Q: The target is a DUF2634 domain-containing protein: MTDFGNDIMIANGEIVWNGDEIVMVEGERNVIQQAYLRCQADLGESLIFPEYGSTLRGYQGKSFTSESKIAAESEATQRLLMVGDGWIEEVLRCDVSLIEVNEKKKMLVQAKVKIRGVETPQDMDWSF

The starting design is an 80-residue minibinder: NRGTRKLKFLTRSAMALDNAPVGVERSRDADGNVVLRAEGPRFVFEARFEPDGDTGTADVEFRTPSGPPIVERLRRPFRR

Computed backbone of the complex, before any changes:
Amino acid sequence: MTDFGNDIMIANGEIVWNGDEIVMVEGERNVIQQAYLRCQADLGESLIFPEYGSTLRGYQGKSFTSESKIAAESEATQRLLMVGDGWIEEVLRCDVSLIEVNEKKKMLVQAKVKIRGVETPQDMDWSF
Amino acid sequence: NRGTRKLKFLTRSAMALDNAPVGVERSRDADGNVVLRAEGPRFVFEARFEPDGDTGTADVEFRTPSGPPIVERLRRPFRR
């Protein structure tokens, strides 16, 4: 069994509580969460770990051309492969698009990945 | 809520350190706060959340081999 550590559960960008206890996540669900957190974070936002994150949010303020889409998908693929120590073995599909929700632009990432030690490829579908 | 968002981000990014087999330990201190602690080769992360979950503080101490620890402190209210 591959050890993917554990973390606090994040849902809709918020820490999840059960009463006064913080809910924890482990296993392949933690791999998927770590992928989300890395793609959502901005490079340089952490003073301690400035290399953590991506540039995906930067596309929200620009025209989203087919060239930008290709670049964003390459960026997301690269960041997914950086999760853990080889925890994501392969990115089978990665689609990045710019959507608008309530007059606010969001990045939508839809991906399918092969997680080490998990037979069935896993889907990811997030926006931020 | 900008400061609350940054506290949640720092908490999440410290717990997502890729090359450490470090899990997050959850405990309580004498005052009943929920304490989250994670430690890797080069850092100690600790966050304390009041029992109602509306406020908290978080520290990350980054250790270097040859100098004083580098400490980044974020103290912001956050929403449950």

How does it sit on the target?

A: It has no reliable predicted placement. All structures and binding outcomes here are computed, not measured. Each round mutates the best binder so far, called the template.

Q: Round 1 is p.Phe9Leu, in the binder's first helix, where the old contacts are uncertain. Is predicted binding diminished?

A: No, it is enhanced, and this becomes the template. Leu9 rests against target Glu45, Ser46 and Tyr52. Leucine may fit that spot better than a rigid aromatic ring.

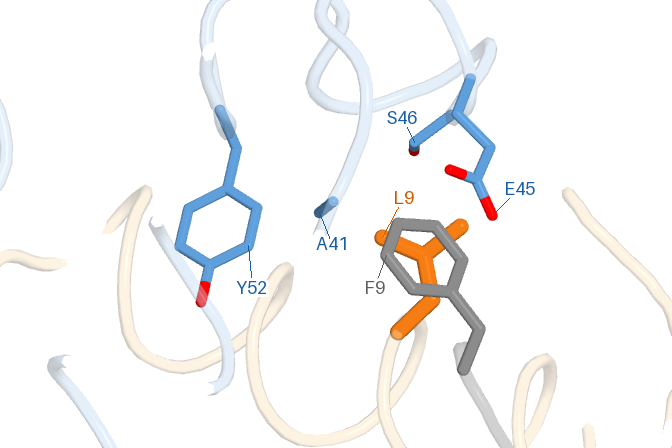
Mutation p.Phe9Leu, old side chain gray and new orange, with target Ala41, Glu45, Ser46 and Tyr52 in blue. In every panel, a dashed line is a polar contact in that particular model; the description keeps to bonds found in a majority of the models.

Q: Binder Arg26, in the first strand, hydrogen-bonds to the backbone of target Ile22 and lies against target Met24. Would p.Arg26Phe leave it binding any differently?

A: Yes, far more weakly in the prediction, so Arg26 stays. The binder loses its reliable placement, perhaps because phenylalanine cannot supply that hydrogen bond or complement the acidic residues nearby.

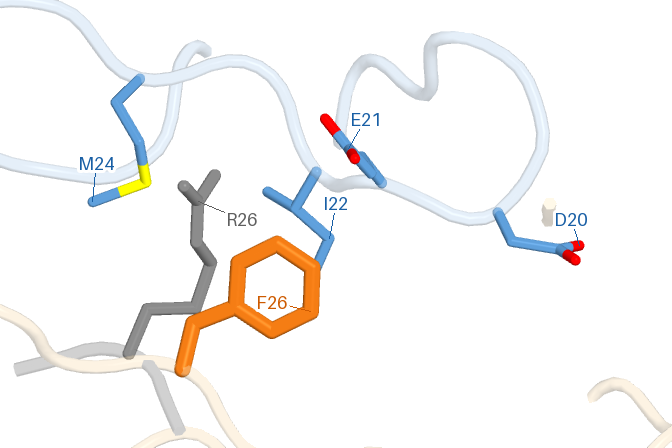
Mutation p.Arg26Phe with target Asp20, Glu21, Ile22 and Met24.

Q: Binder Pro21, in a loop, grazes target Asp3, Phe4, Gly5 and Trp87. For binding, is p.Pro21Ile an improvement or a regression?

A: A predicted regression, and it is dropped. Ile21 finds no lasting contact and the binder shifts, gaining some contacts but losing others, including its Arg5 salt bridge to target Glu45. Proline's rigidity may hold the loop in shape.

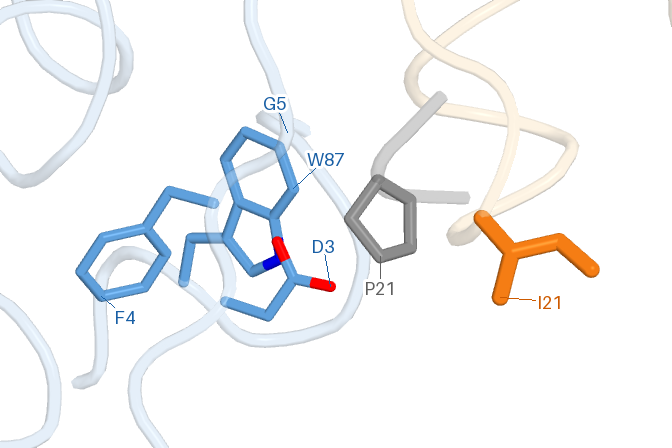
Mutation p.Pro21Ile with target Asp3, Phe4, Gly5 and Trp87.

Q: Binder Val71, in the fifth strand, has no consistent target contact. Could you tell me whether p.Val71Tyr improves affinity?

A: No, predicted affinity is steady, and Val71 stays. Tyrosine also fails to engage the target, so the position probably lies outside the interface.

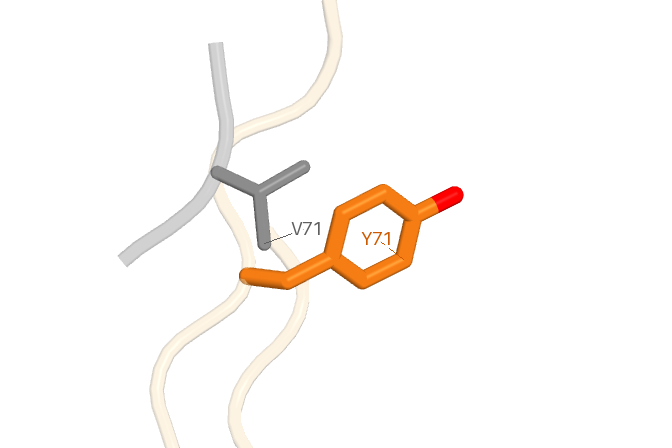
Mutation p.Val71Tyr, the old binder laid onto the new pose, with no target residue close enough to draw.

Q: Binder Asn1, at the chain's start, brushes target Glu14, and binder Phe62, in the fourth strand, leans on target Ile48. Would p.Asn1Asp/p.Phe62Trp make a stronger or weaker binder?

A: Neither; modelled binding is comparable, and the template stands. Asp1 has no stable contact, while Trp62 reaches target Ile48 and Phe49 without evident benefit to the pair.

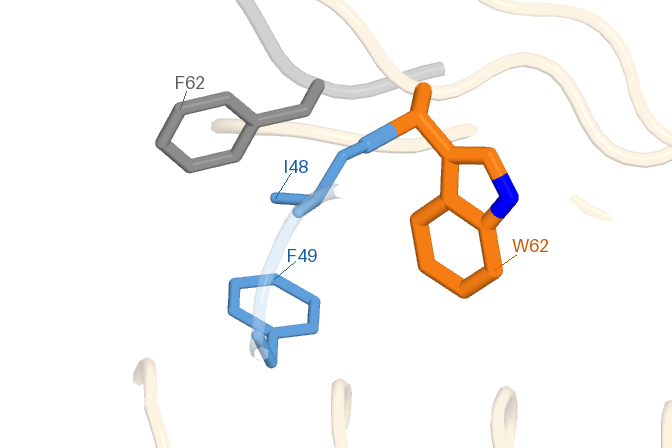
Mutation p.Phe62Trp with target Ile48 and Phe49.

Q: Binder Thr11, in the first helix, just reaches target Asp7. Is binding diminished with p.Thr11Asn?

A: Yes, predicted binding is diminished, so it is discarded. The placement becomes uncertain. Asparagine is more polar and a poor helix former, which may unsettle this helix.

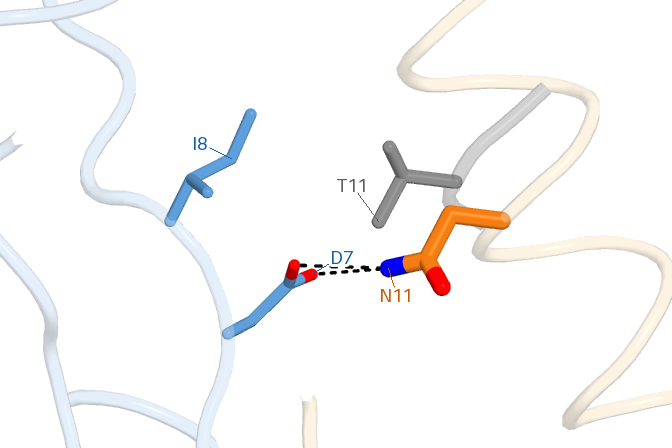
Mutation p.Thr11Asn with target Asp7 and Ile8.

Q: In the same helix, Ala14 skims target Phe49. Would p.Ala14Ser change how the binder holds on?

A: Yes, it is expected to bind more weakly, and Ala14 stays. Ser14 skims the same residue, and binder Arg79 gains a backbone hydrogen bond to target Trp17, so the contacts don't explain the loss. Serine's lower helix preference might.

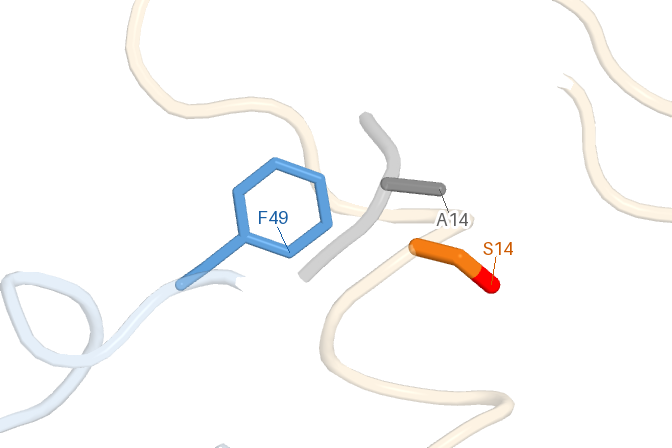
Mutation p.Ala14Ser with target Phe49.

Q: Binder Arg28, in the first strand, forms salt bridges with target Asp20 and Glu21 and hydrogen-bonds to the former's backbone. Is p.Arg28Gln an improvement or a regression?

A: A regression in predicted binding, so Arg28 remains. Gln28 holds none of those contacts, suggesting that this acidic patch wants a long, positive side chain.

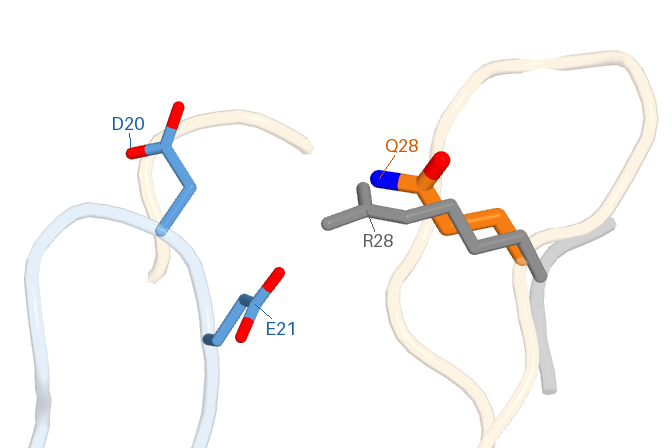
Mutation p.Arg28Gln with target Asp20 and Glu21.

Q: Binder Arg12, in the first helix, lies against target Gln34, Leu37 and Tyr52, while binder Gly23, in a loop, grazes target Asn6. Does p.Arg12Asn/p.Gly23Arg improve affinity?

A: Yes, predicted affinity improves greatly, and both enter the template. Asn12 hydrogen-bonds to target Asp7 and Gln34. Arg23 forms salt bridges with target Asp3 and Glu26 and touches target Gly5, while binder Lys8 gains a salt bridge to target Asp7. Either mutation could be responsible; this round cannot separate them.

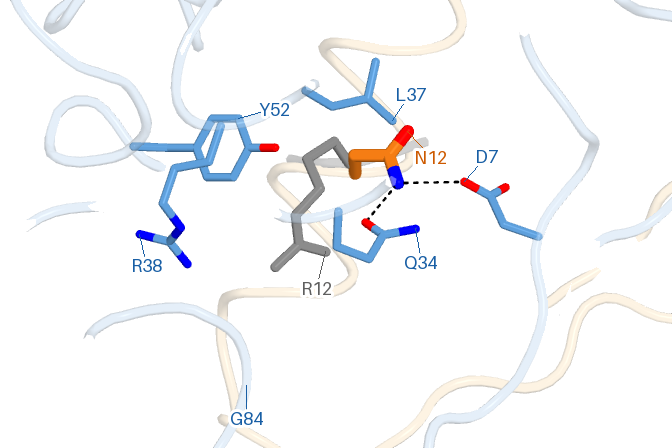
Mutation p.Arg12Asn with target Asp7, Gln34, Leu37, Arg38, Tyr52 and Gly84.

Q: Binder Pro51, in the third strand, lightly touches target Trp17 and Asp20. Would you call p.Pro51Lys stronger or weaker?

A: Neither; computed binding is comparable, and Pro51 stays. Lys51 finds no steady partner, so its charge seems to go unused.

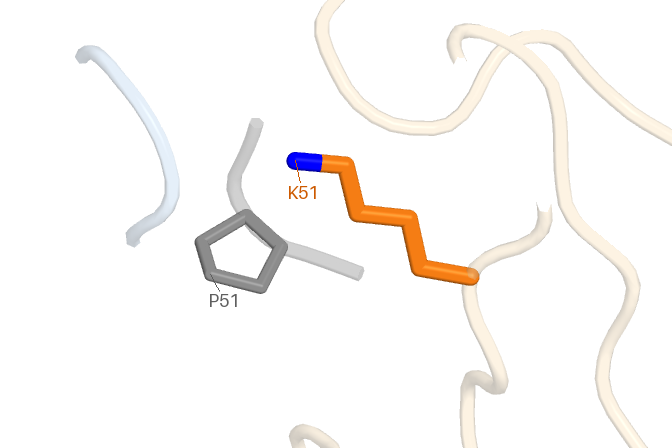
Mutation p.Pro51Lys, the old binder laid onto the new pose, with no target residue close enough to draw.

Q: Binder Phe62 still rests on target Ile48. Is binding diminished with p.Phe62Tyr?

A: No, it is predicted to be undiminished, and the template is unchanged. Tyr62 keeps the same contact. The site appears to tolerate different aromatic rings without favoring one.

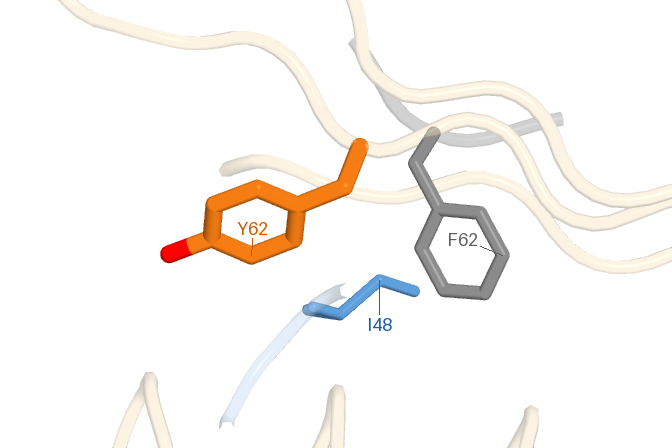
Mutation p.Phe62Tyr with target Ile48.

Q: Binder Asn12 hydrogen-bonds to target Asp7 and Gln34. Would the reversal p.Asn12Arg bind any differently?

A: Yes, more weakly by prediction, so Asn12 is kept. Arg12 lies against target Leu37 and Tyr52 without those hydrogen bonds, and binder Lys8 loses its salt bridge. This isolates a benefit from asparagine, probably because a short polar side chain fits here.

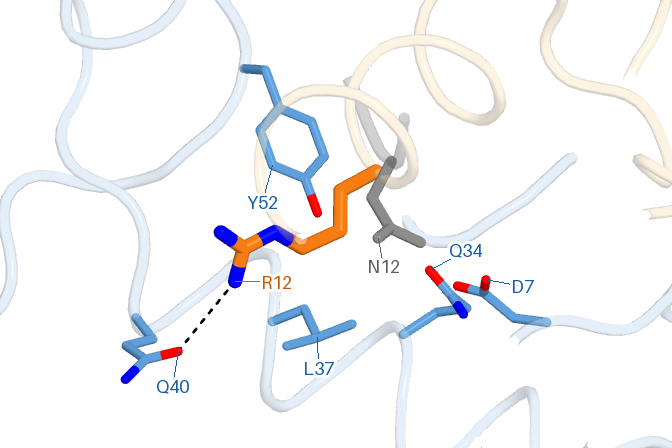
Mutation p.Asn12Arg with target Asp7, Gln34, Leu37, Gln40 and Tyr52.

Q: Binder Asn1 brushes target Glu14, and binder Ser13, in the first helix, hydrogen-bonds to target Ser46 and meets target Tyr52. Is p.Asn1Met/p.Ser13Gly an improvement or a regression?

A: A large predicted regression, and neither is kept. Met1 still brushes target Glu14, while binder Gly13 loses the hydrogen bond and only grazes target Phe49 and Tyr52. Glycine, which also loosens helices, is the likelier cause, though it is not tested alone.

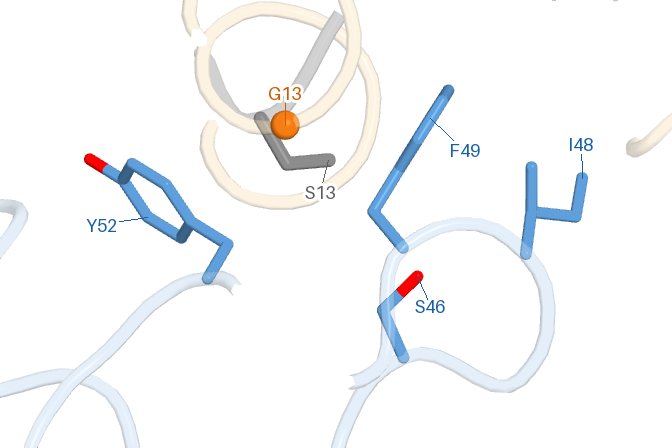
Mutation p.Ser13Gly with target Ser46, Ile48, Phe49 and Tyr52.

Q: Binder Ala16, further along that helix, nestles against target Phe49 and Tyr52. Does p.Ala16Arg improve affinity?

A: No, predicted affinity drops sharply, and Ala16 stays. Arg16 hardly touches those rings, and binder Asn12 loses its hydrogen bonds. Arginine is probably too bulky to let the helix sit closely.

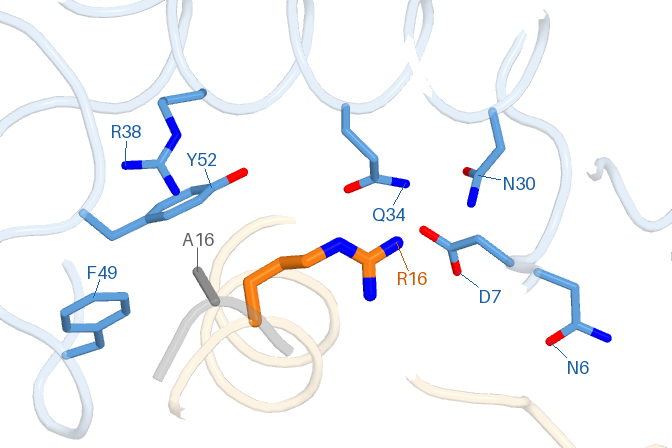
Mutation p.Ala16Arg with target residues including Asp7, Gln34, Phe49 and Tyr52.

Q: Binder Thr11 now has no consistent target contact. Would p.Thr11Leu give a stronger or weaker binder?

A: Stronger, as modelled, and it joins the template. Leu11 only grazes target Asp7, but binder Leu10 now meets target Ile48, and binder Phe78 meets target Trp17. Leucine favors helices, so a steadier helix could explain both this gain and the loss with asparagine.

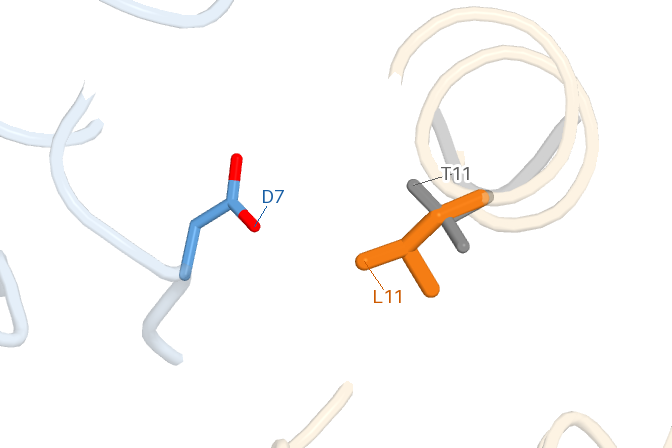
Mutation p.Thr11Leu with target Asp7.

Q: Binder Lys8, in the first helix, lies against target Ile10. Is binding diminished with p.Lys8Met?

A: No, predicted binding is about the same, and the template keeps lysine. Met8 touches target Ile8 and Ile10, but binder Met15 loses contact with target Asp7, possibly an even trade.

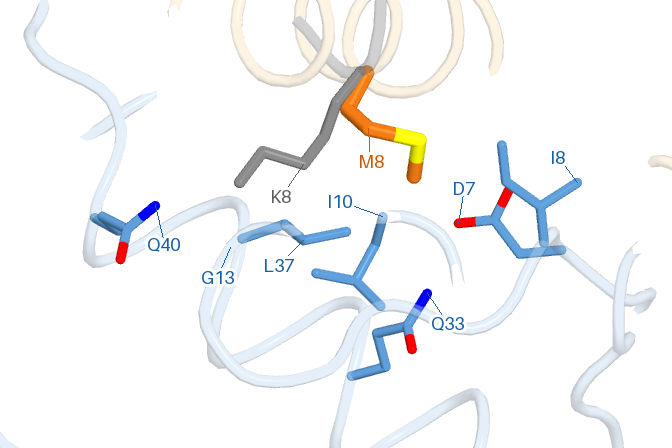
Mutation p.Lys8Met with target residues including Asp7, Ile8 and Ile10.

Q: Binder Arg76, in the fifth strand, has no lasting target contact. Would p.Arg76Met bind any differently?

A: Yes, more strongly in the prediction, and it is carried forward. Met76 only brushes target Ile15, but binder Pro77 now touches target Glu14, binder Arg79 forms a salt bridge with that glutamate, and binder Arg80 meets target Gly19. The gain may come from a better seated tail.

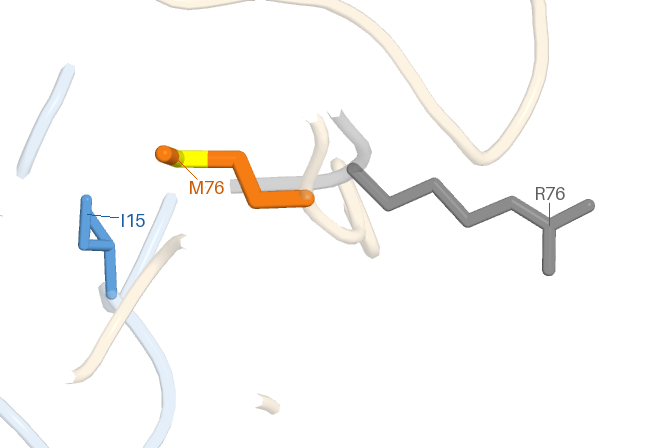
Mutation p.Arg76Met with target Ile15.

Q: In this template, binder Lys8 forms a salt bridge with target Asp7 and touches target Ile8 and Ile10. Binder Val24, in a loop, contacts target Asn6 and Met24, with a backbone hydrogen bond to the former. In terms of binding, is the p.Lys8Met/p.Val24Ile variant an improvement or a regression over the template?

A: A predicted improvement, and both are kept. Met8 retains the isoleucine contacts without the salt bridge, Ile24 adds target Asp7 to valine's contacts, and binder Leu11 reaches target Ile8. Since p.Lys8Met alone makes little difference, Ile24's extra bulk is the likelier source, although that comparison uses an earlier template.

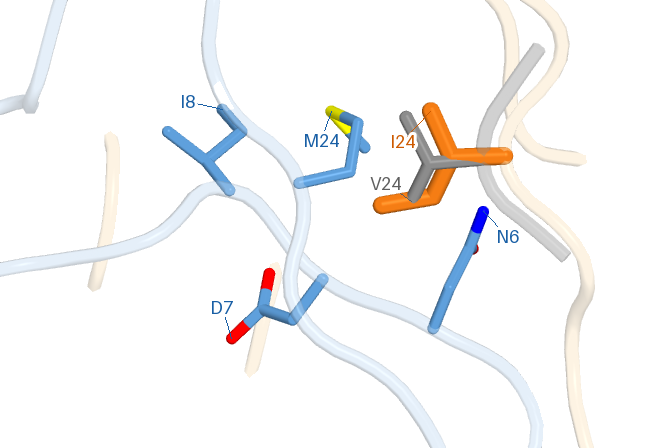
Mutation p.Val24Ile with target Asn6, Asp7, Ile8 and Met24.

Q: Binder Arg5, in the first helix, hydrogen-bonds to the backbone and side chain of target Gln40, forms a salt bridge with target Glu45, and sits near the like charge of target Arg57. Does p.Arg5Lys improve affinity?

A: No, predicted affinity is steady, so Arg5 stays. Lys5 keeps the salt bridge and the positive neighbor but loses the hydrogen bonds, suggesting that charge matters more here.

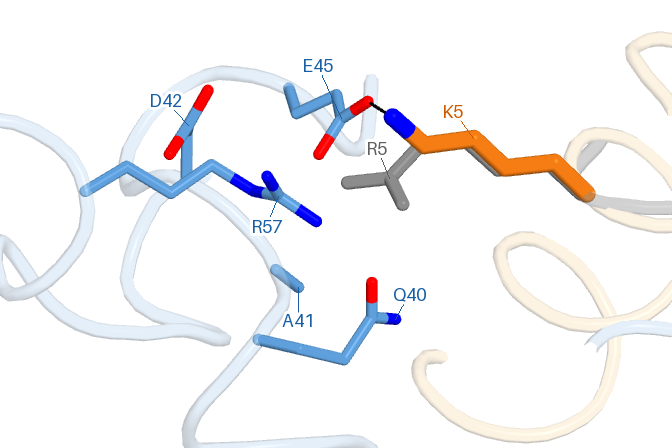
Mutation p.Arg5Lys with target Gln40, Ala41, Asp42, Glu45 and Arg57.

Q: Which design is best overall?

A: The one carrying p.Lys8Met/p.Phe9Leu/p.Thr11Leu/p.Arg12Asn/p.Gly23Arg/p.Val24Ile/p.Arg76Met. It has a confidently modelled interface and is predicted to bind far better than the start.

Its sequence is: NRGTRKLMLLLNSAMALDNAPVRIERSRDADGNVVLRAEGPRFVFEARFEPDGDTGTADVEFRTPSGPPIVERLRMPFRR

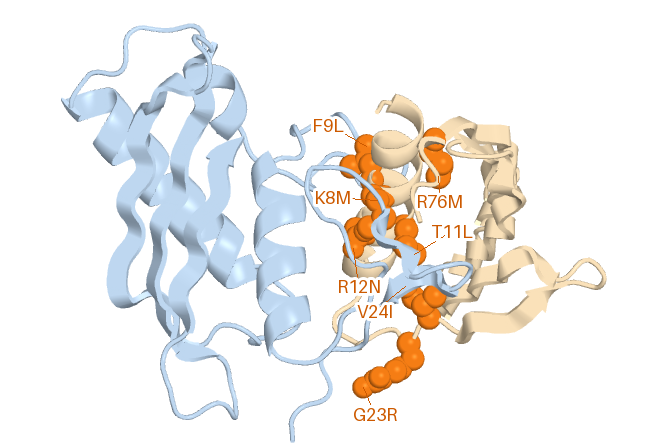
The final complex, target pale blue and binder pale orange, with side chains that differ from the start as orange spheres.

Q: What does this target want from a binder?

A: The predictions favor a closely seated first helix. On the binder, that means leucine at 9 and alanine at 16 against target Tyr52, a short polar Asn12 for target Asp7 and Gln34, and Ser13 for target Ser46. Helix formers suit binder positions 11 and 14, and either arginine or lysine at 5 pairs with target Glu45.

Beyond the helix, they favor the binder's rigid Pro21, hydrophobic Ile24, and arginines at 23, 26 and 28 facing target Asp3, Glu26, Asp20 and Glu21. Binder Val34, Leu36 and Phe49, never varied, cover the hydrophobic patch around target Trp17 and Ile22, and methionine at binder position 76 appears to help the tail settle.

They disfavor bulk at binder positions 12 and 16, poor helix formers at 11, 13 and 14, and removing Pro21, Arg26 or Arg28.